# A minibinder against the ribosomal silencing factor RsfS

The target was RsfS, a bacterial protein that keeps the large and small ribosomal subunits from joining.

Target sequence: MALSAQTIKAAAVAARAADEKSGSEIVALDLSNQLILSDVFLLVSGANDRQLKAISDEIERQLSFVGEKVIHREGGGDSSQWLLLDYGDLIVHIQSKEMRTYYALDRLWGDCPIISLPQVELRDE

Starting minibinder, 93 residues: MSEFERFLASLGSLDSAEDIEKFQHFLRDWLRRKLKEAKSEEEKQEAFQEALRIVKEAVAFAGEGEMSPEEAKEYRRLLMIKGMRVVMELYAQ

Backbone model:
């Protein structure tokens, strides 16, 4: 199963938006071989609830410019450490660095291939 | 048979809004009990991580019935979202 060009573009737009708002640990996972949820799962970490919201708002803003409309949102209350944006073939998961480590989120989906996104700089760690 | 496997067997299928609510109730009760039984922060952390694995397993089980492939994917996304919310609510406690 191949990822569509539109899904790759949406993932790249979302990753760039997250980076512009100082998101970290930005990782795109290829779920397309599993075909059970979505094709791409984008993980983004932030330092606090205000930054998580800023990241989420910027992702939604930039994706709207390329014709992507969010289907489901979860999280994003006043003290939420976790937000999820469901775009169908793309899911964006934004969480605090603390939550990402505590839940071992990278390990939970660790057997999915990582996608290289053309406009996202590599992080130091 | 694990408690989660028994839950799935009794439910039969996971393909309705009511089934999501039943799964949330199961997961909440299961996680509360594991947290009460935990003797260390490490055991609490393992319980939360296992709860997320249970959500992932429920997603893999779900949506095999009478749904179209696209309906099944949307259902699984909602199930994942609602399951993770349970875990998040209990983390804050």
């Amino acid at each position: 199963m191949a990822l569509s060009a539109q899904t790759i573009k949406a993932a790249a737009v979302a990753a760039r938006a997250a980076d512009e708002k100082s998101g970290s640990e930005i990782v795109a996972l290829d779920l397309s071989n599993q075909l059970i949820l979505s094709d791409v799962f984008l993980l983004v970490s932030g330092a606090n609830d205000r930054q998580l919201k800023a990241i989420s708002d910027e992702i939604e803003r930039q994706l709207s410019f390329v014709g992507e409309k969010v289907i489901h949102r979860e999280g994003g209350g006043d003290s939420s450490q976790w937000l999820l944006l469901d775009y169908g073939d793309l899911i964006v998961h934004i969480q605090s660095k603390e939550m990402r480590t505590y839940y071992a989120l990278d390990r939970l989906w660790g057997d999915c291939p990582i996608i290289s996104l053309p406009q996202v700089e590599l992080r130091d760690e | 048979m694990s408690e989660f496997e028994r839950f799935l067997a009794s439910l039969g299928s996971l393909d309705s809004a009511e089934d999501i609510e039943k799964f949330q109730h199961f997961l909440r009760d299961w996680l509360r009990r594991k947290l009460k039984e935990a003797k260390s922060e490490e055991e609490k952390q393992e319980a939360f991580q296992e709860a997320l694995r249970i959500v992932k397993e429920a997603v893999a089980f779900a949506g095999e019935g009478e749904m179209s492939p696209e309906e099944a994917k949307e259902y699984r996304r909602l199930l994942m979202i609602k399951g993770m919310r349970v875990v998040m609510e209990l983390y804050a406690q």

The site on RsfS centred on strands carrying F41, W82, L84, I91 and H93, along with the acidic E74 and D86. Around them lay a loop spanning I36 to D39, the loop residue D89, and a partly helical stretch from M99 to D111. The binder faced this surface with helices 3 and 4.

All structures and changes in binding were computed, and none was checked by experiment.

## Helices 3 and 4 across the site

In round 1, swapping in R77->W was predicted to leave a much weaker binder than the starting sequence, which remained the working design. Binder R77 had formed a salt bridge with target D86 and a hydrogen bond to the backbone of target L37. Tryptophan is bulky and cannot pair with an acid by charge, a plausible cause, although the variant could not be placed reliably enough to read its contacts.

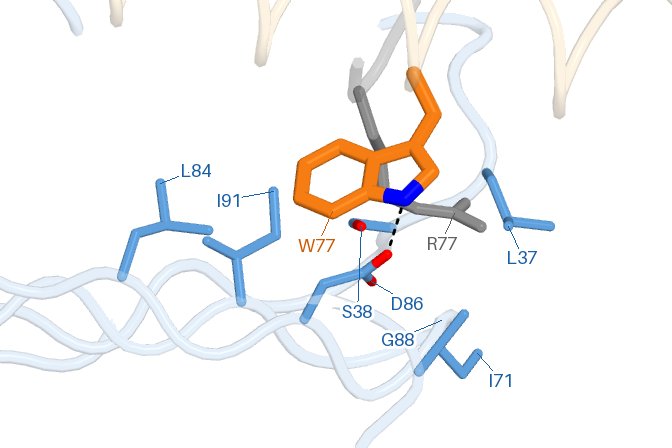
R77->W near target L37, D86 and I91, with the old side chain gray, the new one orange and target residues blue. Only one of the repeated predictions is pictured each time, with dashes for its possible hydrogen bonds; the description keeps to bonds found in a majority of the models.

With Q49->V/K82->N in round 2, binding was expected to stay about level, and the pair was not kept. Valine still touched target Y103 but gave up glutamine's hydrogen bond to the Y102 backbone and its contact with A104. Binder K82 had only grazed target E74, and asparagine found no lasting partner. Neither original side chain seemed essential.

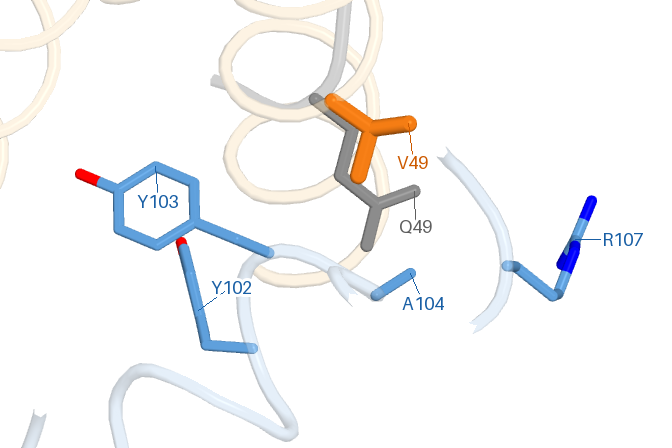
Q49->V beside target Y102, Y103 and A104.

The M88->I variant of round 3 was predicted to associate less readily than the working design. Methionine had lain against target W82, M99 and Y103, whereas isoleucine met T101 and L105 in a shifted pose. Binder E41 and Q45 also lost their hydrogen bonds to target Y102. The shorter, branched side chain may have fitted poorly where flexible methionine had settled.

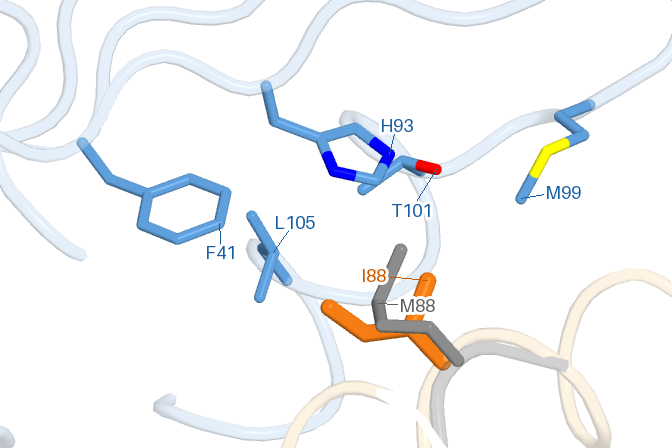
M88->I near target M99, T101 and L105, with the old binder laid onto the new pose.

In round 4, K56->R left predicted affinity essentially unaltered. Arginine preserved the hydrogen bond to the target's L108 backbone and the contact with W109, and added a salt bridge to D111. Contacts with target H72 and H93 lapsed elsewhere. Either long, basic side chain appeared acceptable, and the working design retained lysine.

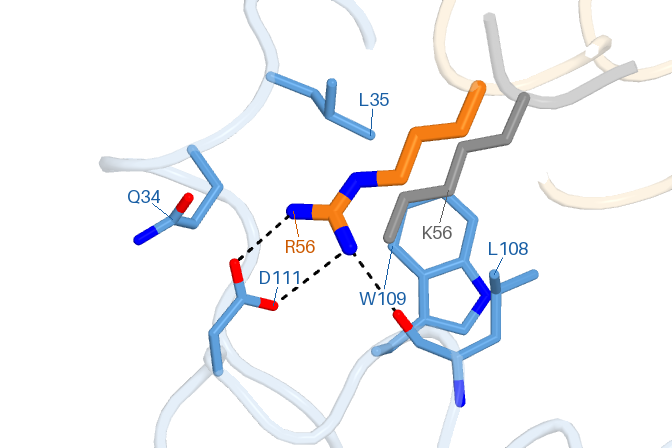
K56->R beside target L108, W109 and D111.

## Helix 2 and the end of helix 4

Round 5 tried I20->K, which was modelled as a stronger binder and became the working design. Neither residue at this helix 2 position made sustained contact with RsfS. Small adjustments appeared elsewhere: binder L52 reached target L108, for example, while binder R77 lost its hydrogen bond to the target backbone. The contacts did not explain the gain.

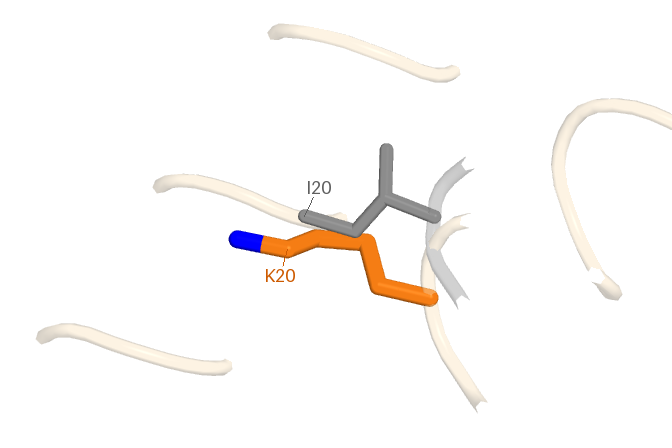
I20->K, with no target residue near enough to be drawn.

Introducing Y91->L in round 6 was predicted to weaken binding, and it was set aside. Leucine touched the same target residues as tyrosine, namely M99, Y102 and Y103. On the neighbouring helix, however, binder Q49 lost its hold on target Y102, Y103 and A104, so the cost may have been indirect.

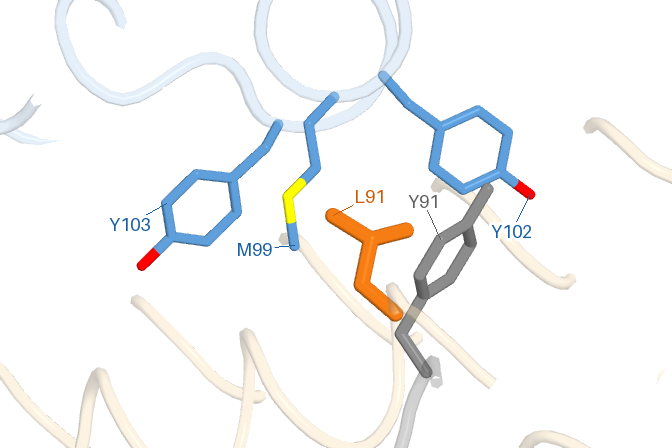
Y91->L against target M99, Y102 and Y103.

## The target's strands and their borders

For L78->Q/M80->Y in round 7, binding was expected to increase greatly, and both replacements were carried forward. Binder Y80 kept methionine's contacts with target L37, F41 and W109, reached I91 as well, and hydrogen-bonded to H93. Binder Q78 gave up leucine's contact with target H72. A ring that covers hydrophobic surface while offering a hydroxyl to histidine is an attractive explanation, but this round did not separate the two replacements.

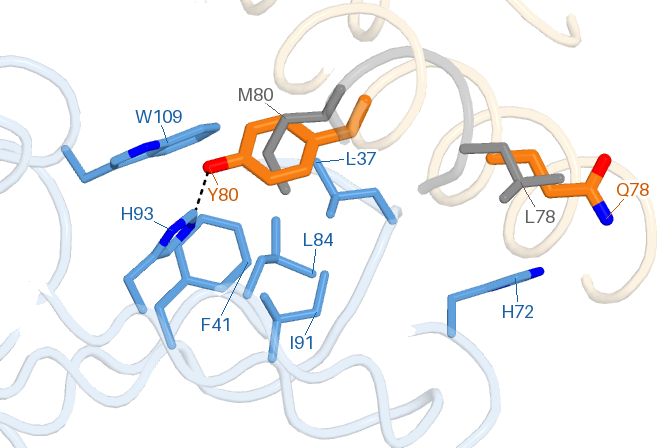
M80->Y and L78->Q among target L37, F41, H72, H93 and W109.

Round 8 combined K56->L/K73->R, and the variant was computed to associate far less readily. Binder R73 preserved lysine's salt bridges with target D39 and D89, though it lost contact with I36. Binder L56 retained only target W109, surrendering both the hydrogen bond to the L108 backbone and the D111 salt bridge that lysine had by then formed. Those polar losses were a likely contributor.

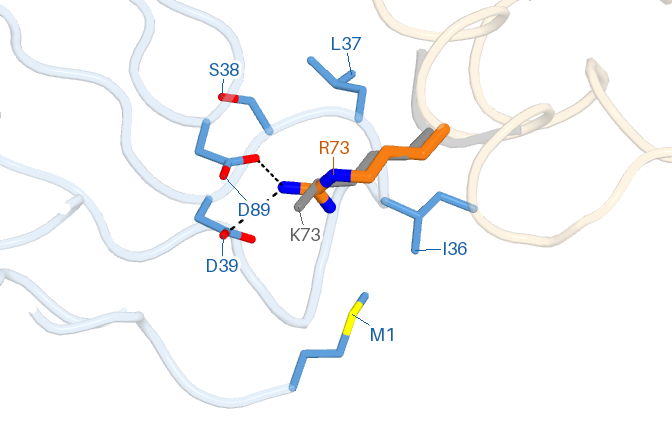
K73->R near target L37, S38, D39 and D89.

In round 9, A72->I/Y91->L raised predicted affinity, and the pair entered the working design. Binder A72 had just brushed target I36, and isoleucine made no persistent contact. Binder L91 now lay against target W82, M99 and Y103, leaving Y102, while binder L52 also reached target W82. Since the same leucine had been unfavorable in round 6, its effect may have depended on the round 7 replacements, or the gain may have involved binder I72.

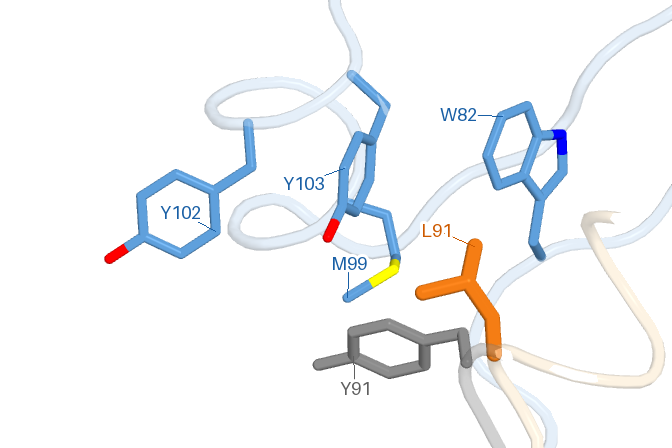
Y91->L among target W82, M99, Y102 and Y103.

The M88->R variant in round 10, set against the working design, was a weaker binder in the prediction. Arginine gained a salt bridge with target E74 and a hydrogen bond to the W82 backbone, but lost methionine's contacts with target L83 and L84. The new polar bonds apparently did not repay the lost packing and the cost of drawing a charge out of water.

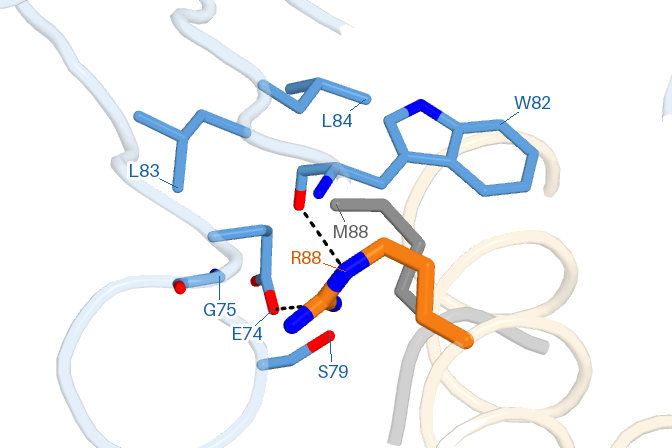
M88->R beside target E74, W82, L83 and L84.

Swapping in F48->V/L91->F in round 11 was predicted to give a weaker binder. Both new side chains touched target Y102, and binder Q45 regained hydrogen bonding there, but binder positions 52 and 91 lost target W82. This roughly reversed the exchange in round 9, suggesting that contact with target W82 was worth more than extra contact with Y102.

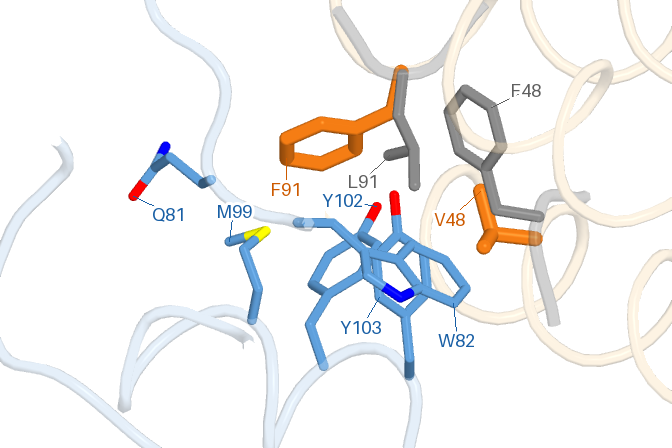
L91->F and F48->V near target W82, M99, Y102 and Y103.

## The middle of helix 4

With R76->V/R77->Y in round 12, binding was expected to fall sharply. Valine kept target L37 but lost I36. Tyrosine spread over target H72, E74 and L84 and hydrogen-bonded to E74, yet the D86 salt bridge disappeared and the binder moved on the site. As in round 1, an aromatic ring seemed a poor substitute for binder R77, though valine may have shared the blame.

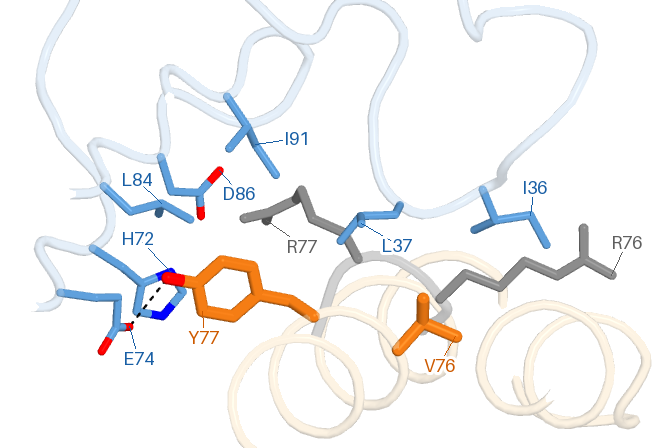
R77->Y and R76->V near target I36, L37, E74 and D86.

The D29->S/I81->T variant of round 13 was modelled as associating much less readily. Binder I81 had spanned target H72, E74, L84 and D86, while the smaller, more polar threonine reached only D86. That lost coverage probably mattered. Binder position 29 stayed off the interface, but an effect of serine on helix 2 could not be excluded.

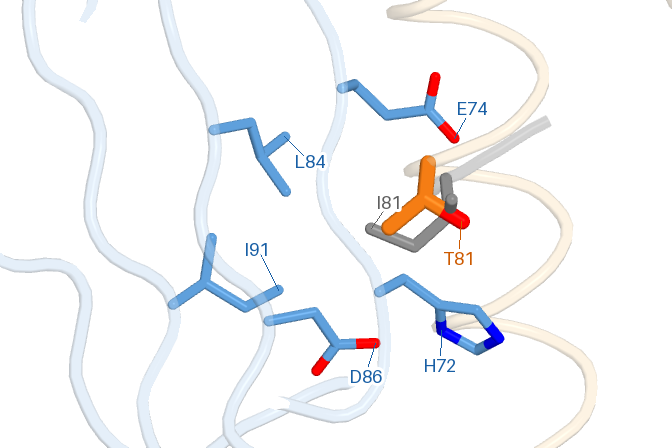
I81->T facing target H72, E74, L84 and D86.

In round 14, K82->R made no appreciable difference to computed affinity and was not adopted. Neither side chain engaged the target consistently, which agreed with the tolerance seen at this position in round 2.

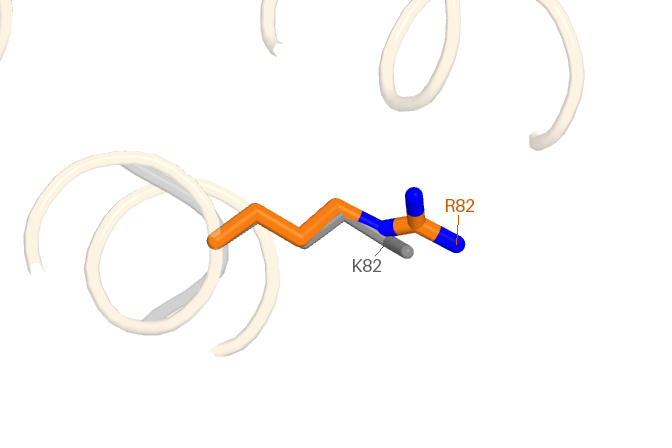
K82->R, with no target residue within drawing distance.

## The acidic rim and the aromatic surface within it

Round 15 tested K56->I/R76->F, predicted to be a far weaker binder than the working design. Isoleucine stayed against target L108 and W109 but could supply neither the backbone hydrogen bond nor the D111 salt bridge. Phenylalanine kept target L37 and lost I36, and binder Y80 parted from target W109. Either replacement could have contributed.

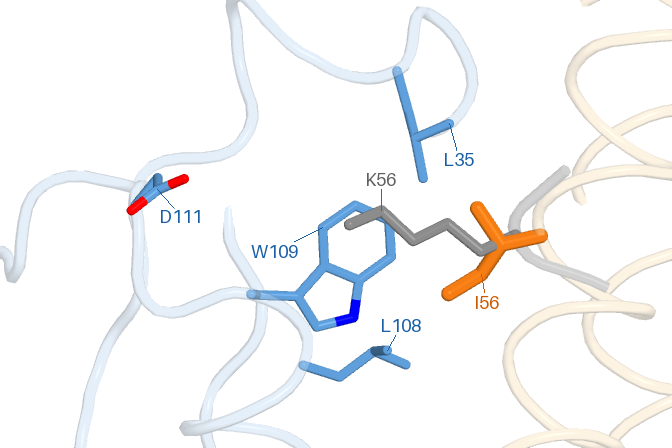
K56->I beside target L35, L108, W109 and D111.

Introducing R77->A in round 16 was expected to weaken binding. Alanine scarcely reached target L37, and arginine's D86 salt bridge and contacts with target G88 and I91 were gone. Because simply trimming the side chain carried a cost, excess bulk was probably not the only trouble with the earlier aromatic replacements.

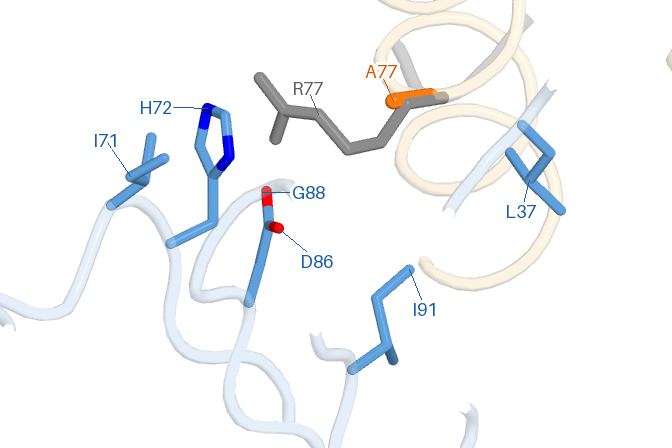
R77->A near target L37, D86, G88 and I91.

For R85->M/M88->W in round 17, predicted binding decreased steeply. Binder M85 lost arginine's salt bridge with target E74. Binder W88 still met target E74, W82 and L84 but exchanged L83 for S79, and binder Y80, M84 and L91 each lost some contact with the target's strands. The large indole may have disturbed its neighbours, compounding the loss of charge.

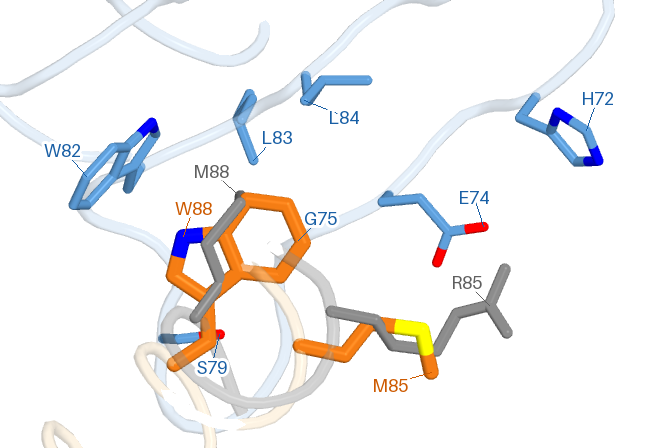
M88->W and R85->M near target E74, S79, W82 and L84.

The K56->V variant in round 18 was computed to associate less readily. Valine maintained contact with target L108 and W109, but the hydrogen bond to the L108 backbone and the D111 salt bridge vanished. With no second replacement involved, this was the clearest sign that binder position 56 benefited from a charged, hydrogen-bonding tip.

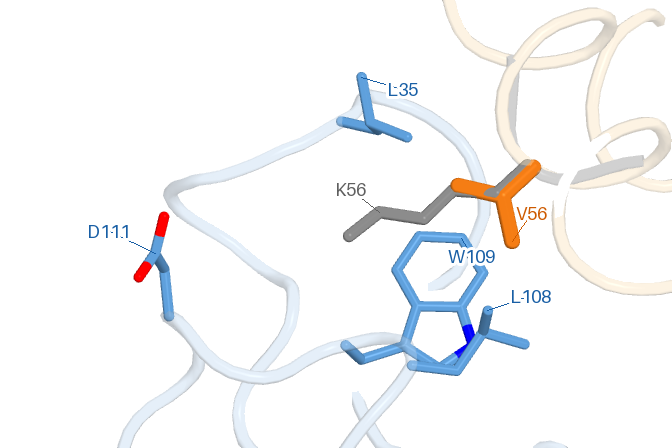
K56->V beside target L108, W109 and D111.

In round 19, Y80->M/L91->Y restored two starting residues and greatly lowered predicted affinity. Methionine lost target I91 and H93, including the hydrogen bond. Binder Y91 bonded to target E98 and returned to Y102, but left W82, as did binder L52. Binder Q78 and I72 were still present, so the result supported the joint value of binder Y80 and L91 without dividing it between them.

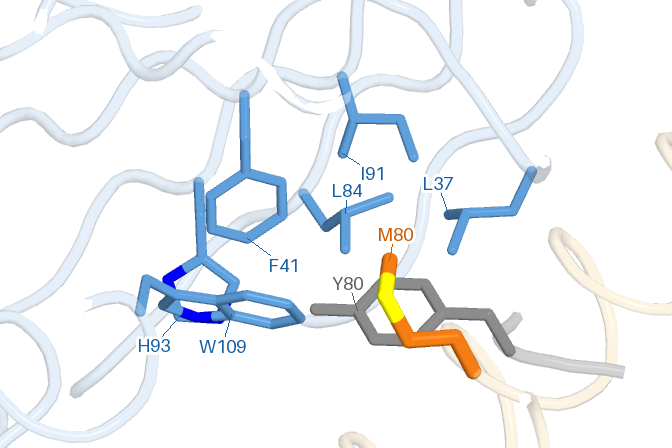
Y80->M among target L37, F41, I91, H93 and W109.

## The interface as a whole

The best design was the one from round 9, carrying I20->K/A72->I/L78->Q/M80->Y/Y91->L. It was predicted to bind far more strongly than the starting design, and its interface was modelled with confidence.

Final sequence: MSEFERFLASLGSLDSAEDKEKFQHFLRDWLRRKLKEAKSEEEKQEAFQEALRIVKEAVAFAGEGEMSPEEIKEYRRQLYIKGMRVVMELLAQ

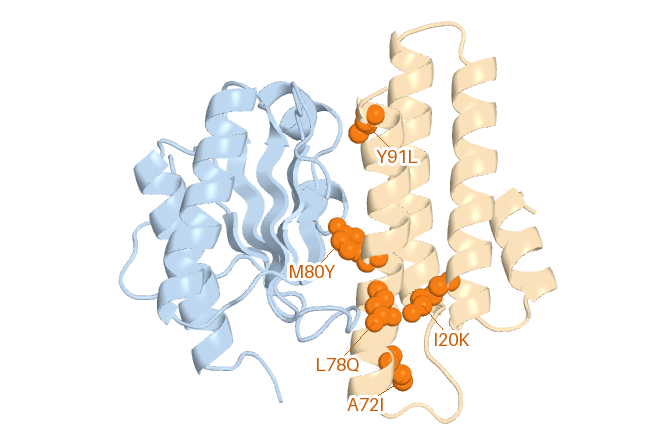
The final complex, with the target pale blue, the binder pale orange and side chains that differ from the start as orange spheres.

The predictions favored a closely fitted hydrophobic centre. On the binder, this meant tyrosine at 80 reaching target H93, isoleucine at 81 across the strands, and flexible methionine at 88 against target W82 and L84. Binder L52, M84 and L91 also gathered around target W82, although leucine at 91 was favored only in the company of binder I72, Q78 and Y80.

Around that centre, the predictions favored long, basic side chains facing the target's acids. The evidence was firmest for binder R77 at target D86, and for lysine or arginine at binder 56 near target D111 and the L108 backbone. Binder K73 paired with target D39 and D89, and binder R85 with target E74, but neither was replaced alone. Binder positions 49 and 82 tolerated the changes tried.

The predictions argued against aliphatic residues at binder 56, aromatic residues or alanine at 77, and isoleucine or arginine at 88. Threonine at 81, methionine at 85 and tryptophan at 88 were also suspect, on the evidence of paired replacements only. New hydrogen bonds or salt bridges were generally a poor bargain when they displaced packing on the target's strands.